Student: The target is tRNA threonylcarbamoyladenosine biosynthesis protein TsaE: MSLYHSTSPEQTRALGEAVGRLADAGDLIALTGEIGAGKTLFVGGLARGLGVDPATYVSSPTFTIMHRYGGRLPLYHIDLYRIETPEAFASLGLDEYLAGDGVAAIEWAEHGWGCLPKEMLTFRLRYTGSDTRTIEIVPEGDRYMRLVQALTRDLLV

The starting minibinder is: PPGEKVFVRFRGEVVLIADLSLKDLFELERMYLRRLGSEIRKGSPEEYVEAIRFVVEHVRYHIRLKQ

Co-folded model of the target and the binder:
Amino acid sequence: MSLYHSTSPEQTRALGEAVGRLADAGDLIALTGEIGAGKTLFVGGLARGLGVDPATYVSSPTFTIMHRYGGRLPLYHIDLYRIETPEAFASLGLDEYLAGDGVAAIEWAEHGWGCLPKEMLTFRLRYTGSDTRTIEIVPEGDRYMRLVQALTRDLLV
Amino acid sequence: PPGEKVFVRFRGEVVLIADLSLKDLFELERMYLRRLGSEIRKGSPEEYVEAIRFVVEHVRYHIRLKQ
């Protein structure tokens, strides 16, 4: 599956949830797209799929650095919107959370300035209407190719 | 709010809000309240405004715990 068509916030959340059910420690999920495209909504789904307490409010870390949630694995929700140089990225000290004991979900991953691991699973969210999105799914690395194959089977059933 | 841990950049370091002193929590509250006002005045997207409101409420929660 290379393209997912979402016609509602619920479908965007459902994609994230399906990914969360399949996620393993060390997984790196990158999210790109304009503000309001549904990146944080997707991460809310991801948290649900990881079993994060449903009462937990998953909010955008745009004006912080990272929000950590506890599920079957830790979820590190990171937003690099305000990170404008490679030096700024390096100063964050995020290496221990990337490819570590949990799942890293990174909004604005292009602001990693080439410092992120090469292997990741990227979701590119684009508006196609007021409640509709096209989500491109781009696996890089054997782990993420397998994850997308499993995701495709789960979503077709 | 149980379960979430919120990390911010404060004085050049990435710190967990829960670990800040009461004095530093008040300073952080003032910083984020100023940012909230600024983003509202310039007509920023609602998502940004809500993200800042979340931080203000999270800081206030920790102020209440330490008072």

Tutor: All structures and outcomes here are computed predictions, not measurements.

Student: The first trial is E47F, in the binder's second helix, where Glu47 hydrogen-bonds to the backbone of target Gly36. What happens?

Tutor: It is predicted to destabilize the complex greatly. No reliable pose emerges, so I can only suggest that the ring is too bulky.

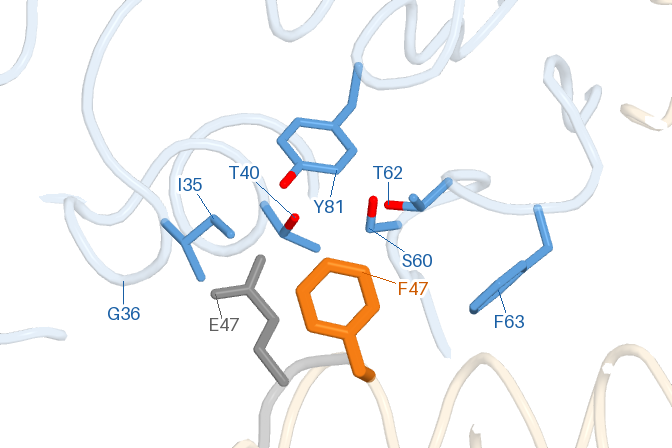
E47F near target Ile35 and Gly36, with the old side chain gray, the new one orange and target residues blue. Here and below, any dashes link polar atoms that lie close in one sampled model; the description keeps to bonds found in a majority of the models.

Student: And R35Y, in the first helix? Arg35 lies against target Phe63, near the target's similarly charged Arg82.

Tutor: That ranks lower than the start. Its placement is uncertain, leaving no contacts to explain why.

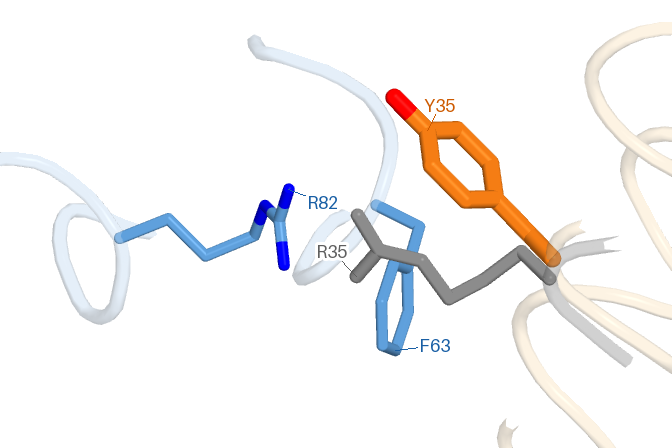
R35Y beside target Phe63 and Arg82.

Student: In the first strand, Lys5 touches target Arg68, and their backbones hydrogen-bond. What about K5E?

Tutor: It is predicted to strengthen binding and becomes the best design so far. Glu5 keeps both contacts and adds a salt bridge to Arg68, so charge pairing probably explains the gain.

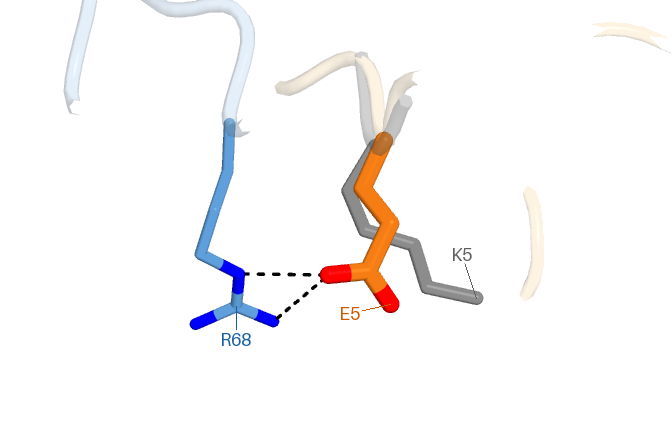
K5E beside target Arg68.

Student: What does I52F do, where the second helix meets target Phe63?

Tutor: It is expected to hurt. Phe52 still touches Phe63, but binder Arg35 and Glu39 lose that ring, and binder Pro45 loses target Ile35. The larger side chain may displace its neighbours.

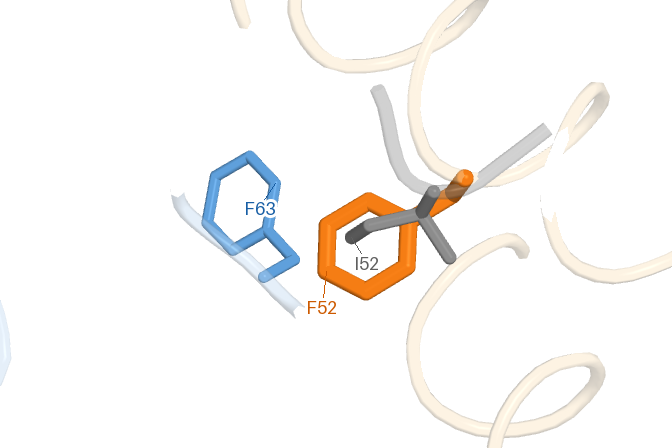
I52F beside target Phe63.

Student: In the best design so far, Glu47 rests against target Ile35. How does E47M fare?

Tutor: It ranks lower. Met47 reaches target Ile35, Phe63 and Tyr81, and binder Glu4 gains hydrogen bonds, but binder Arg35, Pro45 and Phe54 each lose a contact. Accommodating methionine may shift the binder unfavorably.

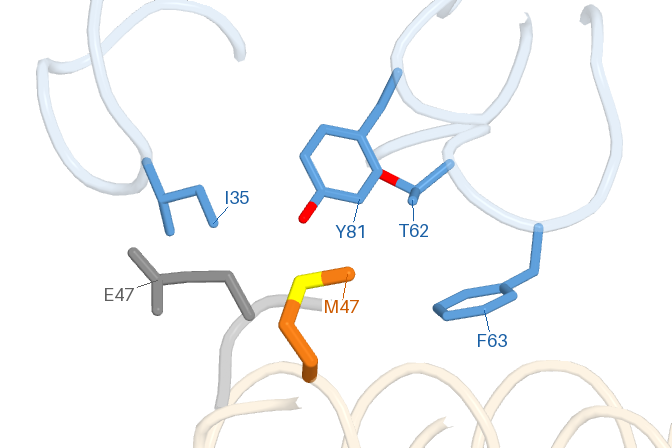
E47M near target Ile35, Phe63 and Tyr81, with the old binder laid onto the new pose.

Student: Next door, Tyr48 touches target Ile35, Thr62 and Phe63, and both touches and hydrogen-bonds to Tyr81. What about Y48H?

Tutor: This replacement is predicted to improve binding and is carried forward. His48 stays against Ile35, Phe63 and Tyr81, without the hydrogen bond or the Thr62 contact. A smaller ring may fit more easily, though the contacts alone don't explain the gain.

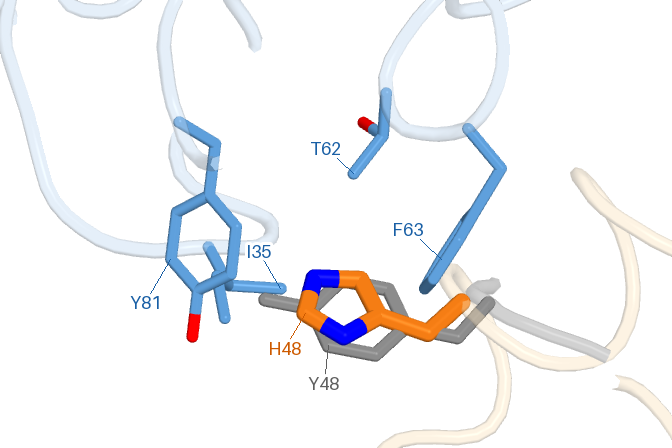
Y48H among target Ile35, Thr62, Phe63 and Tyr81.

Student: And V14K, in the second strand, where Val14 touches target Ile65?

Tutor: It is predicted to stabilize the complex greatly and joins the best design so far. Lys14 retains Ile65 and hydrogen-bonds to target Tyr97 and the Gly93 backbone. That long polar reach apparently outweighs the contacts lost between binder His48 and target Ile35, and binder Val55 and target Thr64.

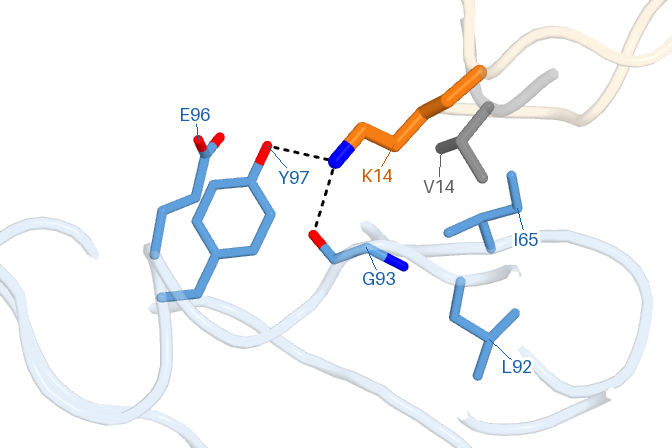
V14K near target Ile65, Gly93 and Tyr97.

Student: Glu47 now touches target Ile35, bonds to the Gly36 backbone and sits near the target's negative Glu107. What does E47V do?

Tutor: The ranking hardly moves, so Glu47 stays. Valine only grazes Ile35 and Gly36; relief from charge repulsion may offset the lost hydrogen bond.

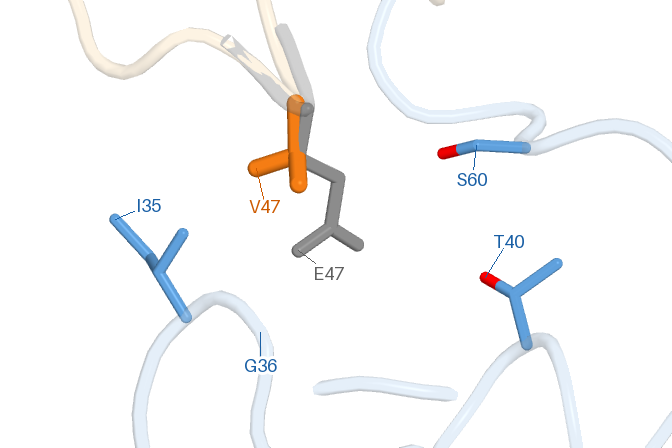
E47V near target Ile35 and Gly36.

Student: In the first helix, Glu39 leans on target Phe63. How about E39M?

Tutor: It is predicted to weaken binding. Met39 still meets Phe63, while binder Ala51 gains contact with that ring and binder Val55 with target Thr64. These contacts don't account for the loss.

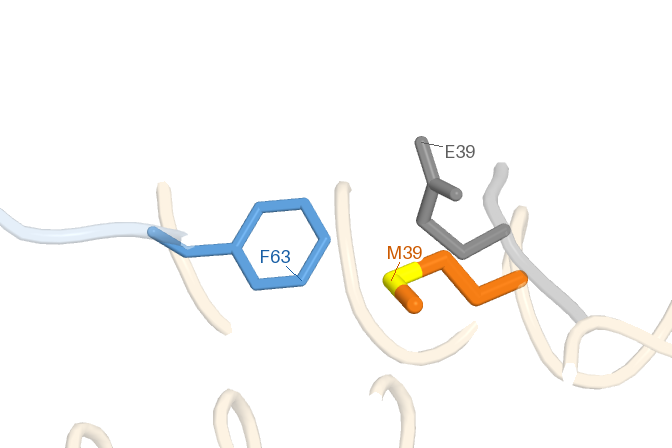
E39M beside target Phe63.

Student: And E39N, at that same Phe63 contact?

Tutor: It ranks far lower, with no dependable bound arrangement. Asparagine is shorter and uncharged, and either difference might matter.

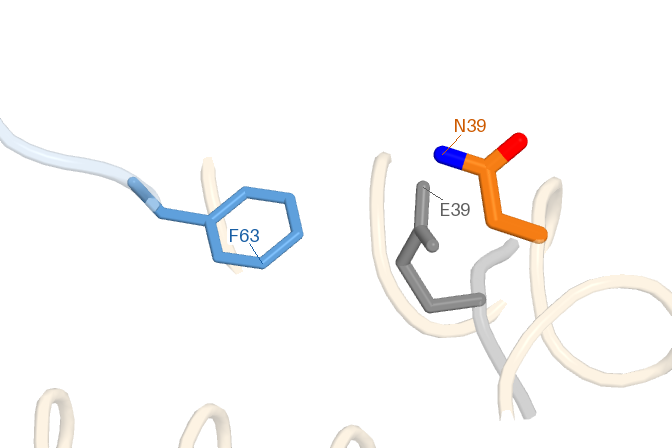
E39N near target Phe63, with the variant laid onto the earlier design's pose.

Student: What if E39V puts a branched side chain there instead?

Tutor: That is expected to hurt badly too, and the pose is again uncertain. Since methionine costs less than either shorter residue, this position may need both glutamate's length and its charge.

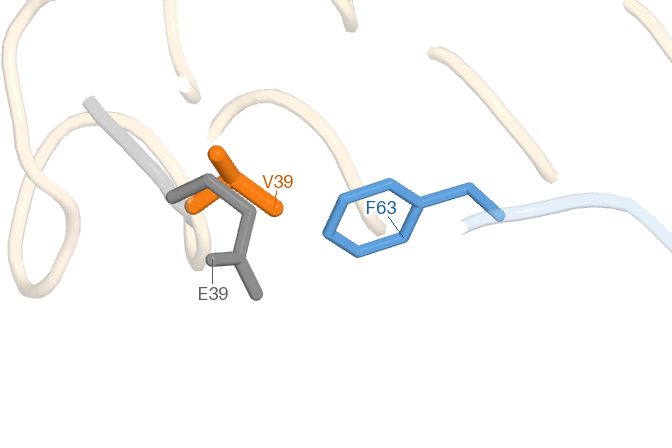
E39V near target Phe63, with the variant laid onto the earlier design's pose.

Student: What about K14T, replacing the lysine that contacts target Ile65, Gly93 and Tyr97?

Tutor: It is predicted to impair binding severely, so Lys14 stays. Thr14 trades those contacts for a hydrogen bond to the backbone of target Leu92, which binder Arg9 now touches. Binder Pro45 also loses target Ile35, and Glu47 its bond to target Gly36. Like valine, threonine is probably too short to reach lysine's polar partners.

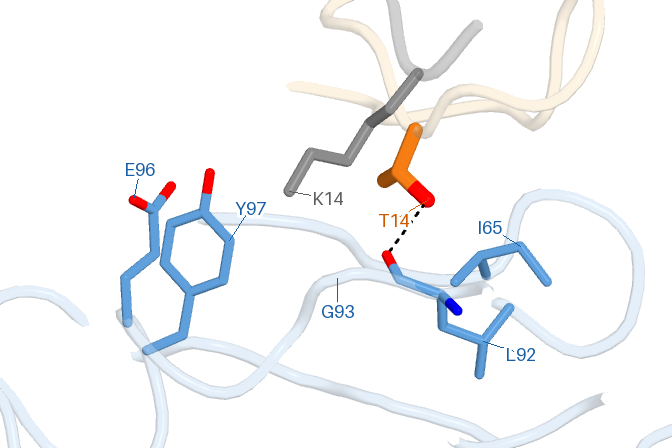
K14T near target Ile65, Leu92, Gly93 and Tyr97.

Student: Binder Glu4, in a loop, hydrogen-bonds to target Ser59 and touches Tyr69. What does E4V do?

Tutor: It is expected to help, and it is kept. Val4 nestles against target His67 and Tyr69, and binder Val55 regains target Thr64. Nonpolar contact with those rings seems worth more than the Ser59 bond.

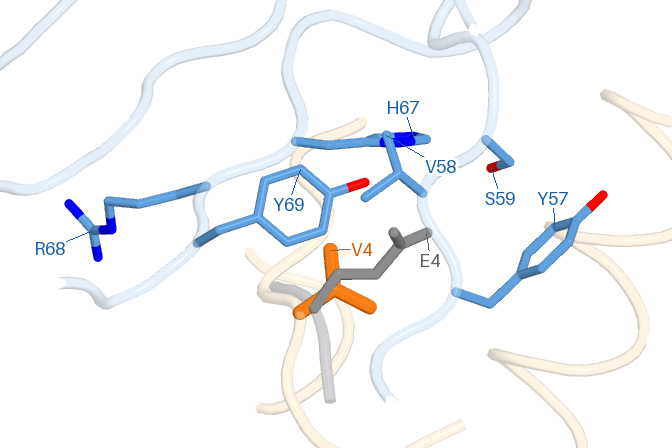
E4V near target Ser59, His67 and Tyr69.

Student: And R11K, at a binder loop position with no lasting target contact?

Tutor: Predicted binding is essentially unchanged, and Arg11 stays. Lysine makes no lasting contact either and preserves the charge, which likely explains it.

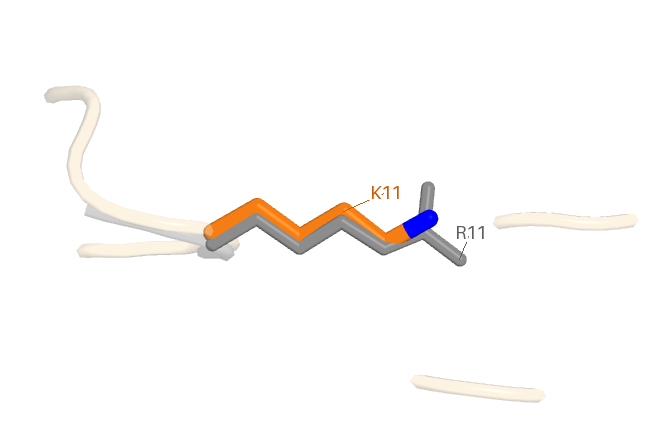
R11K, with no target residue close enough to draw.

Student: How does E47Q fare, given Glu47's contacts with target Ile35 and Gly36, close to Glu107?

Tutor: It ranks about level and is not adopted. Gln47 touches Ile35 and Gly36, losing both the hydrogen bond and the nearby like-charge pairing. As with valine, those changes may cancel.

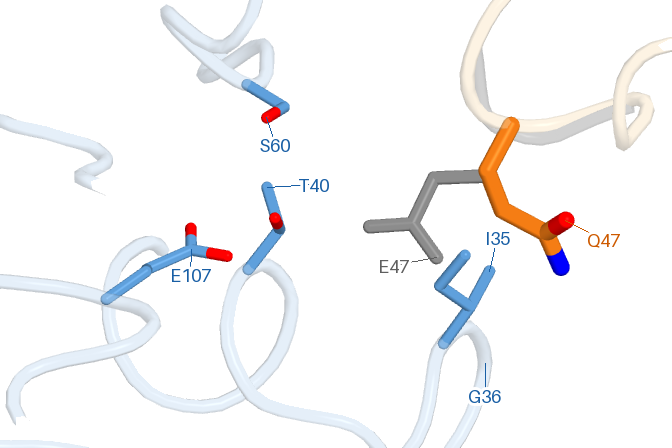
E47Q near target Ile35, Gly36 and Glu107.

Student: And R35I, where Arg35 lies on target Phe63 near Arg82?

Tutor: It is expected to make little difference, so Arg35 stays. The isoleucine preserves the Phe63 contact, suggesting that packing matters more here than charge.

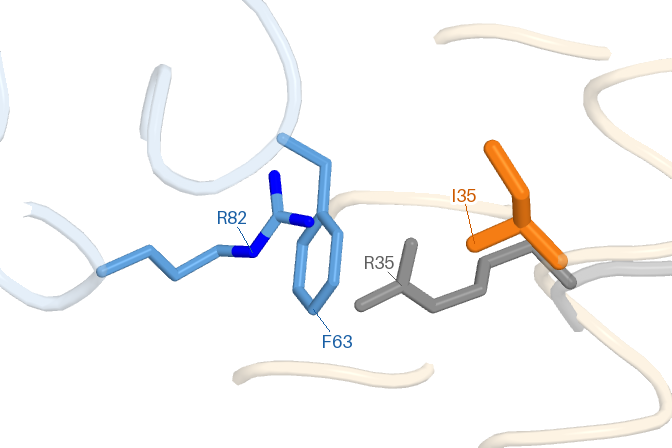
R35I beside target Phe63 and Arg82.

Student: Which design ranks highest overall?

Tutor: The one combining E4V, K5E, V14K and Y48H, which ranks far above the start and has a confidently predicted interface: PPGVEVFVRFRGEKVLIADLSLKDLFELERMYLRRLGSEIRKGSPEEHVEAIRFVVEHVRYHIRLKQ

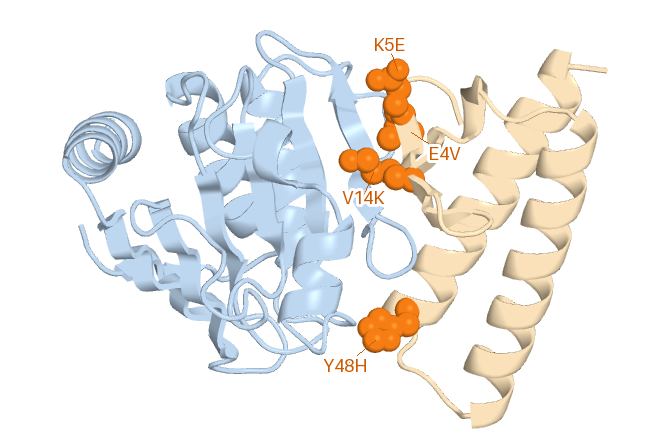
The whole final complex, target pale blue and binder pale orange, with side chains that differ from the start as orange spheres.

Student: What does this target want from a binder?

Tutor: The predictions favor a strand whose backbone pairs with target Ile65, Met66 and Arg68 through binder Glu5 and Phe7. They prefer a negative side chain at position 5 facing Arg68, and a small nonpolar one at 4 against target His67 and Tyr69. Position 14 strongly favors lysine, a long hydrogen-bond donor that reaches target Gly93 and Tyr97.

The binder's helices surround target Phe63 with Tyr32, Arg35, Glu39, His48 and Ile52. Here the predictions favor glutamate at 39 and histidine over tyrosine at 48, while tolerating isoleucine at 35 and valine or glutamine at 47. They argue against short side chains at 14 and 39, methionine at 39 and 47, and the aromatic replacements tried at 35, 47 and 52.